Interviewer: A methionine on one of the target's helices sits amid several binder side chains. The target is a cytochrome c domain-containing protein from Campylobacterales, possibly just one domain of it: MRKTVMISLLISASLFAADYSSVIEKPNASKIIKDDLLAKATVYTMPDGCITTDKDAIARGAYIFHNLNSNKASKKPPKGIVIKEGKTKQYGNCVACHNIEGAKGAGNIGPDLTGYKAMFIDSGVRDNQFVFQKIADPRIDNKNTDMTVNLTTKLFTTKEICEITSYVISIK

The starting design is a 77-residue minibinder: MKYILTLEEVGALLKELVKRGYKIQEKSIHYEIRKKPSSNPLKIYREGGNYIVDVSEEEVEDAVQKLIDEGKIEEVR

Co-folded model of the target and the binder:
């Protein structure tokens, strides 16, 4: 009985970390706790080959973008996403804040990402490295971001961030 | 004045404004572009397949006119 509660707390800790990293800021207290509990904002270099047109990589990026976690996802994950037995895998749930072409029931807390490549990347205003960094640790661009801190908090791996970036860049 | 711009035209405008020292800030359903934090922002909204750009600042009007002159923004009649 108590062992089941401990397992549930571990799963809750993952959800707590996601809630914590989503930066739903209360005034000064929330900011103080966030700064004390999280590593400092960190600059990352996007690895070579990170951005790809490979359909499987893009499918994984899309899946991470559109789902909260492995318990809530209604569709099977695409090839290459591994869920360990007895564990809940966290995804991005980026669609809760960002509309993107093909989304259903998207939120609008953040900007619509449809056409991002054409507007920002092709124009030269931003580059793929900027998008990777924004997903990895958005605090570099915006100290008061509402986006999750994903690489620095180890919510996502570098590979997963590359896949999410490739997906966003792939949408027209 | 309000402009209806294509995705490419918005990109060209953003490039020009960034060259002029403007900063891009992501907001809810739109982007805000301003030189100073206290300035009235240029706001960019997505509407269907196009973008609504509400220009009130003279420097932004100049940037739009420059891009029209360069053929990067199509002048609407």
């Amino acid at each position: 009985m108590r062992k089941t509660v401990m397992i549930s707390l571990l799963i809750s800790a993952s959800l707590f970390a996601a809630d914590y990293s989503s930066v739903i800021e209360k005034p000064n207290a929330s900011k103080i706790i966030k700064d004390d509990l999280l590593a400092k904002a960190t600059v990352y270099t996007m690895p070579d080959g990170c951005i790809t047109t490979d359909k499987d990589a893009i499918a994984r990026g899309a899946y991470i973008f559109h789902n909260l976690n492995s318990n809530k996802a209604s569709k099977k994950p695409p090839k290459g996403i591994v869920i360990k037995e007895g564990k809940t895998k966290q995804y991005g749930n980026c669609v809760a804040c960002h509309n993107i072409e093909g989304a259903k029931g998207a939120g609008n807390i953040g900007p619509d990402l449809t056409g991002y490549k054409a507007m920002f990347i092709d124009s030269g205003v931003r580059d793929n490295q900027f998008v990777f960094q924004k997903i990895a640790d958005p605090r570099i661009d915006n100290k008061n971001t509402d986006m999750t801190v994903n690489l620095t908090t180890k919510l996502f791996t570098t590979k997963e961030i590359c896949e999410i970036t490739s997906y966003v860049i792939s949408i027209k | 004045m309000k402009y209806i711009l294509t995705l490419e035209e918005v990109g060209a405008l953003l490039k020009e404004l960034v060259k002029r020292g403007y900063k891009i800030q992501e907001k809810s359903i739109h982007y805000e572009i301003r030189k100073k934090p206290s300035s009235n922002p240029l706001k960019i909204y997505r509407e269907g397949g196009n973008y609504i750009v509400d220009v009130s600042e003279e420097e932004v009007e100049d940037a739009v006119q420059k891009l029209i002159d360069e053929g990067k923004i199509e002048e609407v009649r």

How do they meet?

Designer: All structures and outcomes here are computed, and none is an experimental measurement. That methionine, target M119, touches binder L7, V10 and L14 on helix 1 and Y51 on strand 5. Its neighbour F120 meets binder L14, I24 and Y31. Binder E26 forms salt bridges with target R126 and K134, and binder R46 with target D112.

Interviewer: Each trial mutates the best binder so far, the parent sequence. What does I24L do on strand 2?

Designer: It scores below the parent sequence. I24 rests against target F120, while the leucine variant has no reliable placement. The position of the side chain's branch may matter.

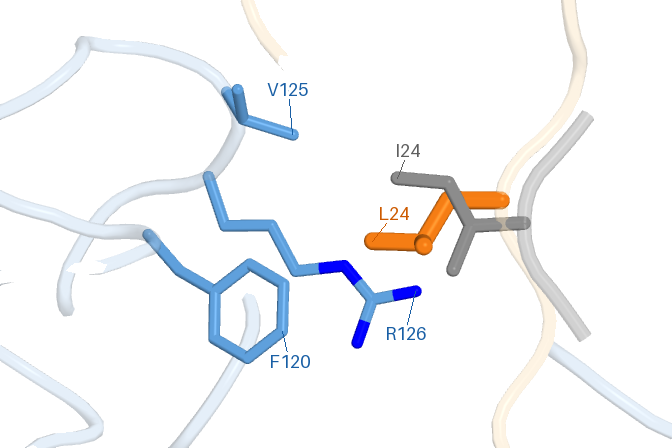
I24L beside target F120, V125 and R126, with the old side chain gray, the new one orange and target residues blue. Throughout, dashed lines are the polar contacts of just the one model drawn; the text follows the consensus of the predictions, so the two can differ.

Interviewer: And E26K, on the same strand?

Designer: It is predicted to destabilize the complex severely. E26 lies against target P111 and pairs with R126 and K134. Lysine yields no dependable pose, plausibly because it brings positive charge toward those positive residues.

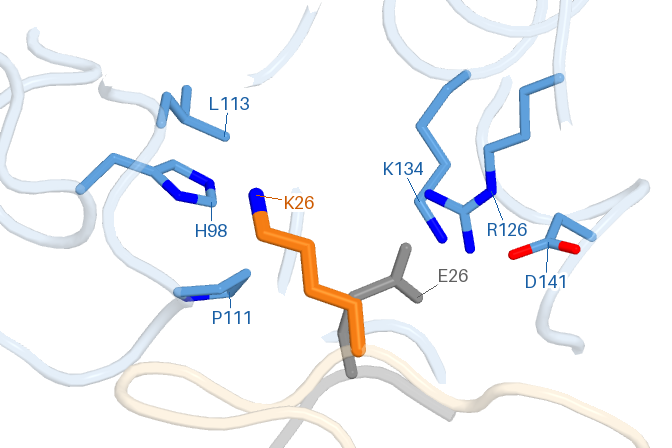
E26K laid onto the earlier pose, near target P111, R126, K134 and D141.

Interviewer: What about I29R, in a loop?

Designer: That is predicted to be advantageous, and it is carried forward. I29 touches target N108, whereas arginine finds no lasting partner. Elsewhere, binder K15 gains a hydrogen bond to the target S123 backbone and Y31 reaches target M119, while R46 leaves target T114. The benefit may be indirect.

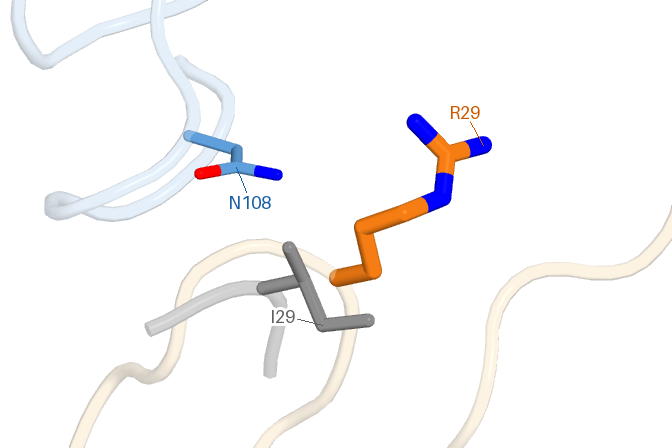
I29R beside target N108.

Interviewer: How does L7F fare on helix 1?

Designer: It scores far below the parent sequence. Leucine fits against target G115, A118 and M119, and phenylalanine leaves the binding arrangement uncertain. A rigid ring may not fit there.

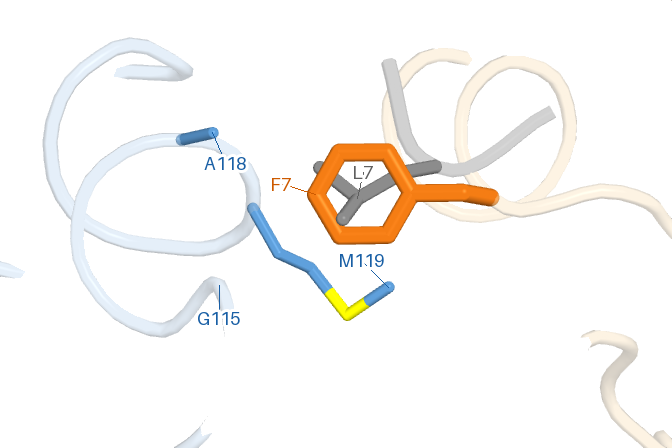
L7F with target G115, A118 and M119.

Interviewer: And V10F, a turn along?

Designer: It is predicted to be very damaging. Both side chains touch target M119, but the binder shifts and its K15 loses the hydrogen bond to target S123. The extra bulk probably displaces the helix.

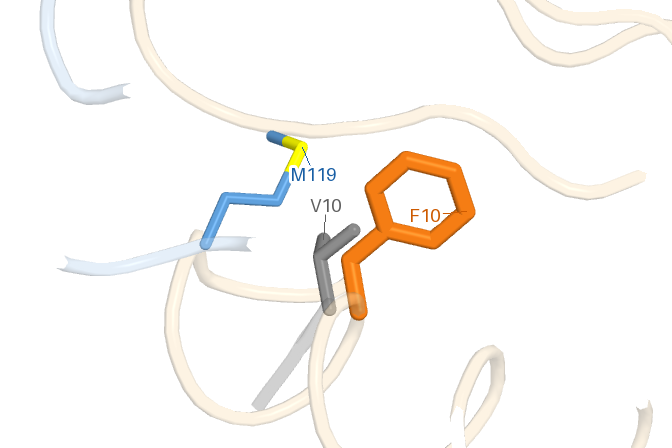
V10F beside target M119.

Interviewer: What happens next door with G11I?

Designer: The mutation is predicted to destabilize the complex. Glycine only grazes target M119, S123 and V125, while isoleucine presses against A118 and M119. The binder moves, gaining contact with target V125 but losing the K15 hydrogen bond and E26's salt bridge to target R126.

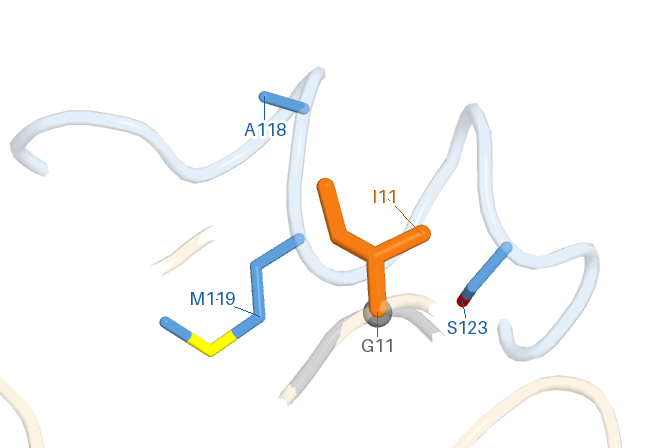
G11I with target A118, M119 and S123, the old binder laid onto the new pose.

Interviewer: Back in the loop, what of S28I?

Designer: It scores below the parent sequence. Either residue contacts target I109, but binder K15 loses its hydrogen bond and Y31 parts from target M119. Binder R46 regains target T114, apparently without compensating.

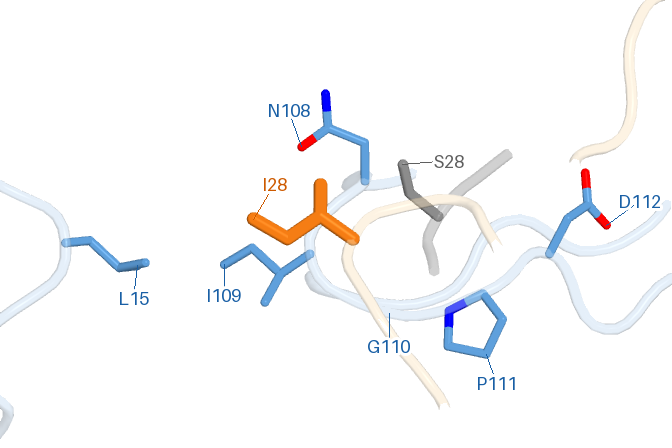
S28I among target N108, I109, G110, P111 and D112.

Interviewer: And L14W, on helix 1?

Designer: Tryptophan is predicted to be damaging. Leucine spans target M119 and F120, whereas the larger ring keeps only M119. A new backbone hydrogen bond joins binder R29 to target G110, but the same K15 and Y31 contacts disappear.

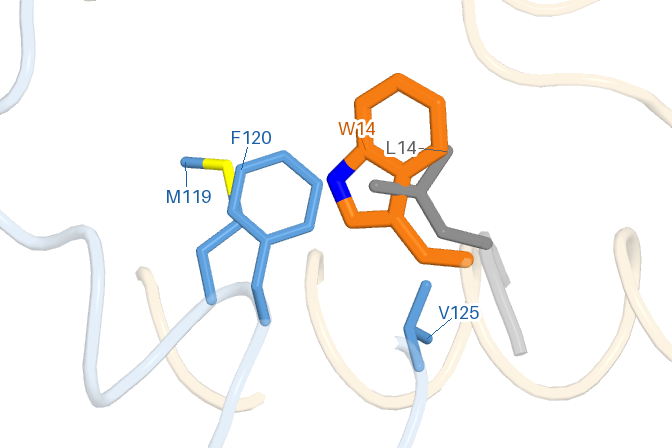
L14W with target M119, F120 and V125.

Interviewer: How does I24M compare?

Designer: It scores below the parent sequence. Here I24 only brushes target F120, V125 and R126, and methionine settles against them all. Fuller packing doesn't explain the result, though the binder's K15 hydrogen bond is lost.

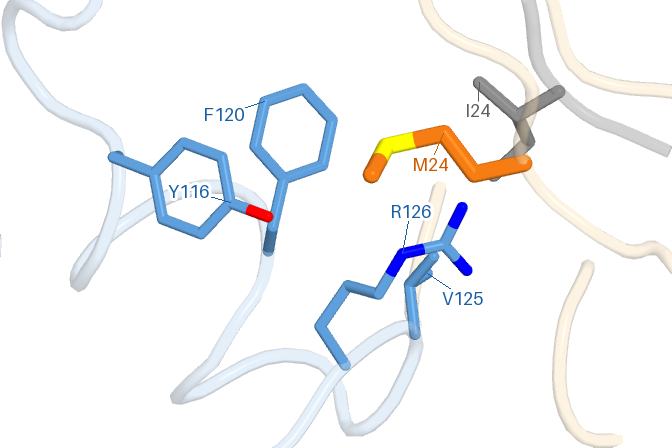
I24M near target F120, V125 and R126.

Interviewer: What does S28L do?

Designer: It is predicted to destabilize the complex. Leucine keeps serine's contact with target I109, and the binder's K15 bond goes again. Together with isoleucine, this suggests that hydrophobic bulk suits this loop less than a small polar group.

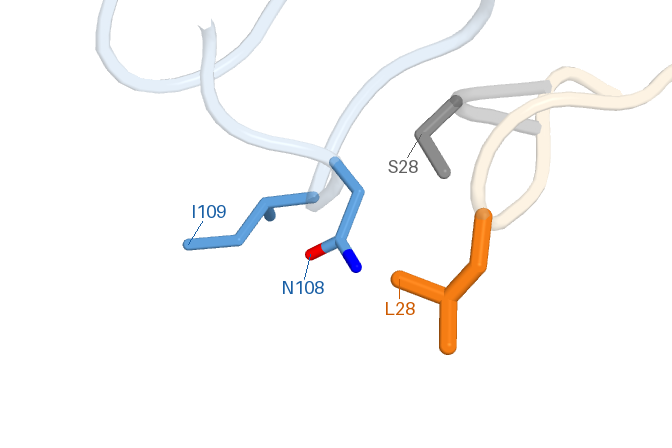
S28L with target N108 and I109, the old binder laid onto the new pose.

Interviewer: And R46P, on strand 4?

Designer: That mutation is predicted to be damaging. The salt bridge to target D112 vanishes, and proline makes no persistent contact. Lacking a backbone amide hydrogen, it may also disturb the strand.

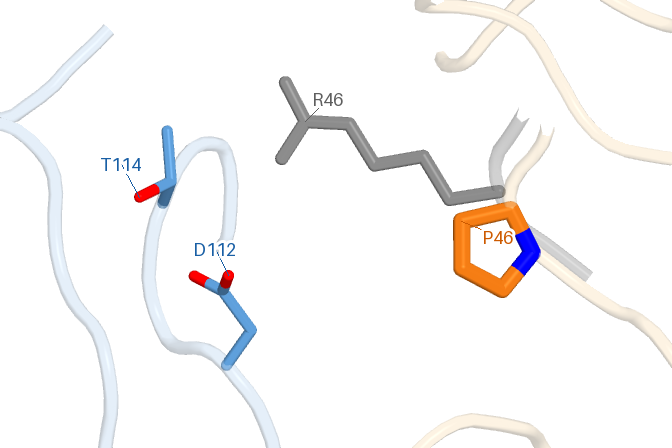
R46P beside target D112 and T114.

Interviewer: What comes of G11M?

Designer: It scores below the parent sequence. Where glycine hardly reaches the target, methionine contacts D122 and S123, and binder V18 and I24 close on target V125. As with isoleucine, binder K15 trades its hydrogen bond for simple packing on target S123, so filling this space may carry a cost.

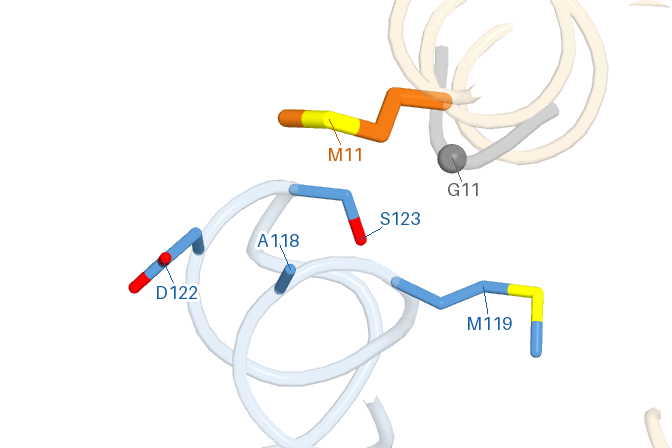
G11M with target A118, M119, D122 and S123.

Interviewer: And E26A?

Designer: Alanine is predicted to destabilize the complex. It gives up the salt bridge to target R126 and most contact with P111, although binder S28 gains a hydrogen bond to the target I109 backbone. Both mutations at 26 point to a preference for negative charge.

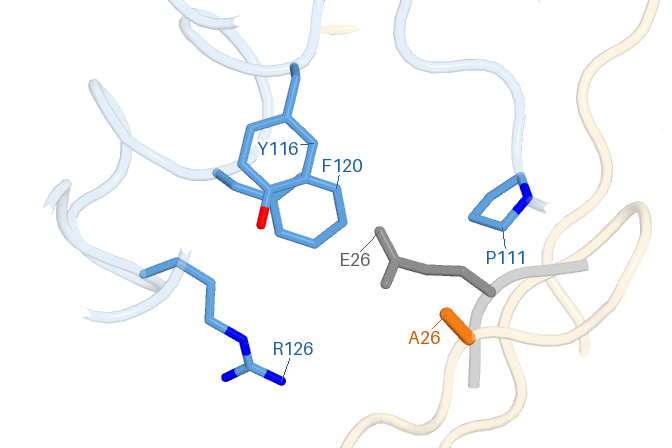
E26A near target P111, Y116, F120 and R126.

Interviewer: On strand 3, what about Y31I?

Designer: It scores above the parent sequence and is kept alongside I29R. Tyrosine touches target M119 and F120, while isoleucine retains M119, and binder K15 gains contact with target G124. Beta-branched residues generally suit strands, which may help, but the contacts alone don't explain the gain.

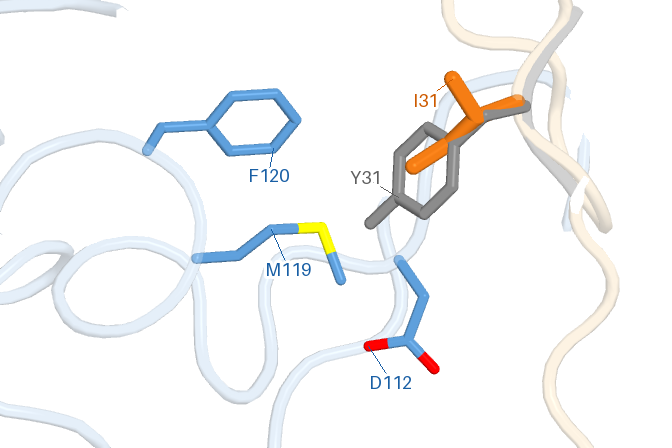
Y31I with target D112, M119 and F120.

Interviewer: How does L7K turn out?

Designer: It is predicted to stabilize the complex and joins the parent sequence. Lysine keeps leucine's contact with target A118, leaves G115 and M119, and lies along target K172, hydrogen bonding to its backbone. Binder I31 gains target F120, Y51 bonds to the target T114 backbone, and R46 pairs with target D112, though L14 loses target M119. A flexible chain with a polar tip may suit this edge better than leucine or phenylalanine.

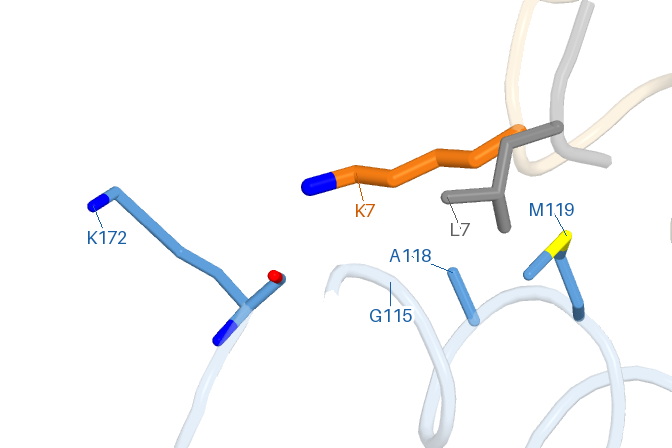
L7K with target G115, A118, M119 and K172.

Interviewer: And G11W?

Designer: It is predicted to be severely damaging. Glycine skims target A118, M119, S123 and V125, and the tryptophan variant cannot be placed reliably. As with isoleucine and methionine, a side chain probably obstructs the helix's close approach.

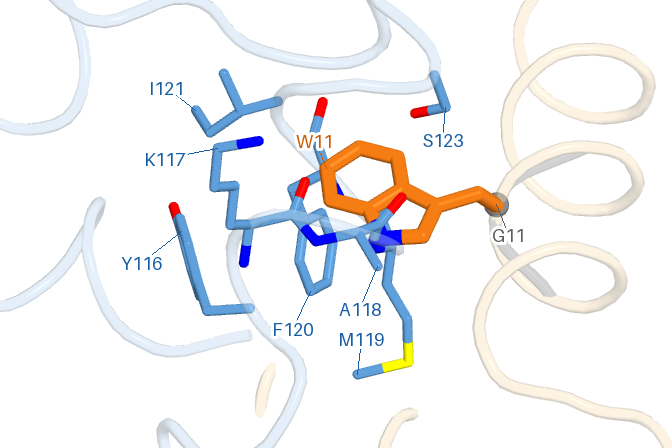
G11W laid onto the earlier pose, near target A118, M119, F120 and S123.

Interviewer: Farther along helix 1, what about V18T?

Designer: It is predicted to be tolerated, scoring about level with the parent sequence, which keeps valine. These similarly shaped residues both make only glancing contact with target V125.

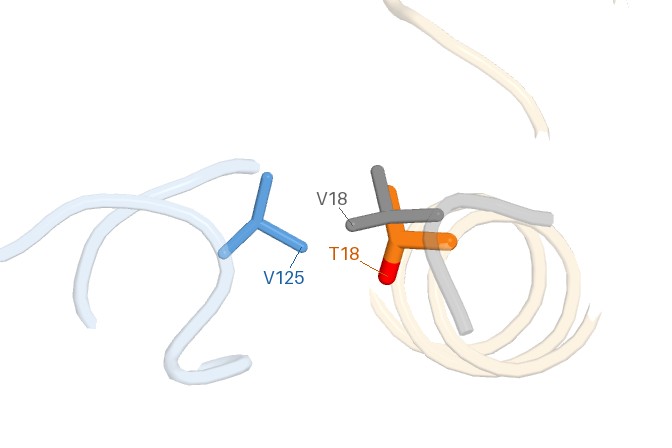
V18T beside target V125.

Interviewer: And V10R?

Designer: It scores far below the parent sequence. Valine sits against target M119, and arginine gives no trustworthy pose. Like phenylalanine, it is probably too large, and burying its charge could add a penalty.

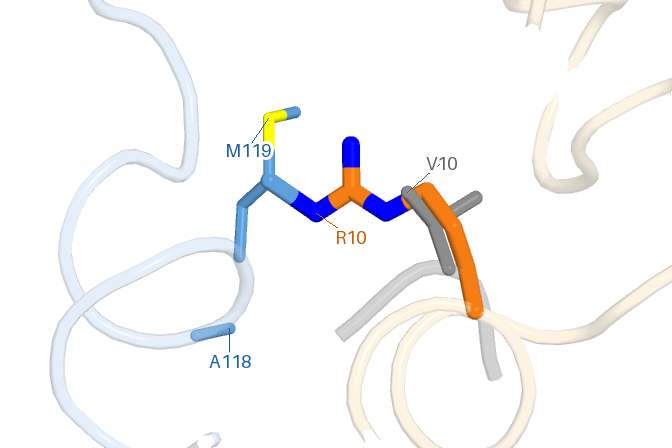
V10R with target A118 and M119.

Interviewer: Which design comes out best overall?

Designer: L7K/I29R/Y31I, which scores far above the start in the predictions: MKYILTKEEVGALLKELVKRGYKIQEKSRHIEIRKKPSSNPLKIYREGGNYIVDVSEEEVEDAVQKLIDEGKIEEVR

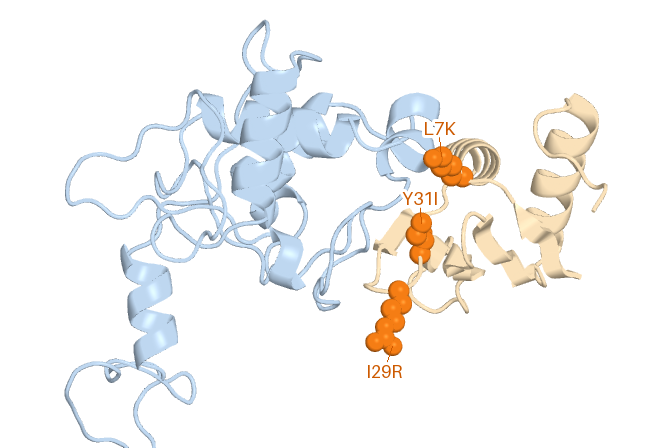
The final complex, with the target pale blue, the binder pale orange and side chains that differ from the start as orange spheres.

Interviewer: So what does this target want from a binder?

Designer: The predictions favor moderately sized hydrophobic side chains around target M119 and F120, namely binder V10, L14, I24 and I31, joined by the ring of Y51. Around that patch they favor complementary charges, with binder E26 facing target R126 and binder R46 facing target D112. Lysine at binder position 7 reaches the target K172 backbone, and a small serine at 28 hydrogen bonds to the target loop at N108 and D112. Arginine is preferred to isoleucine at 29, despite having no stable contact.

On the binder, they argue for keeping glycine at 11 and for avoiding aromatic rings at 7, 10 and 14, arginine at 10, hydrophobic bulk at 28, proline at 46, and removal or especially reversal of the charge at 26.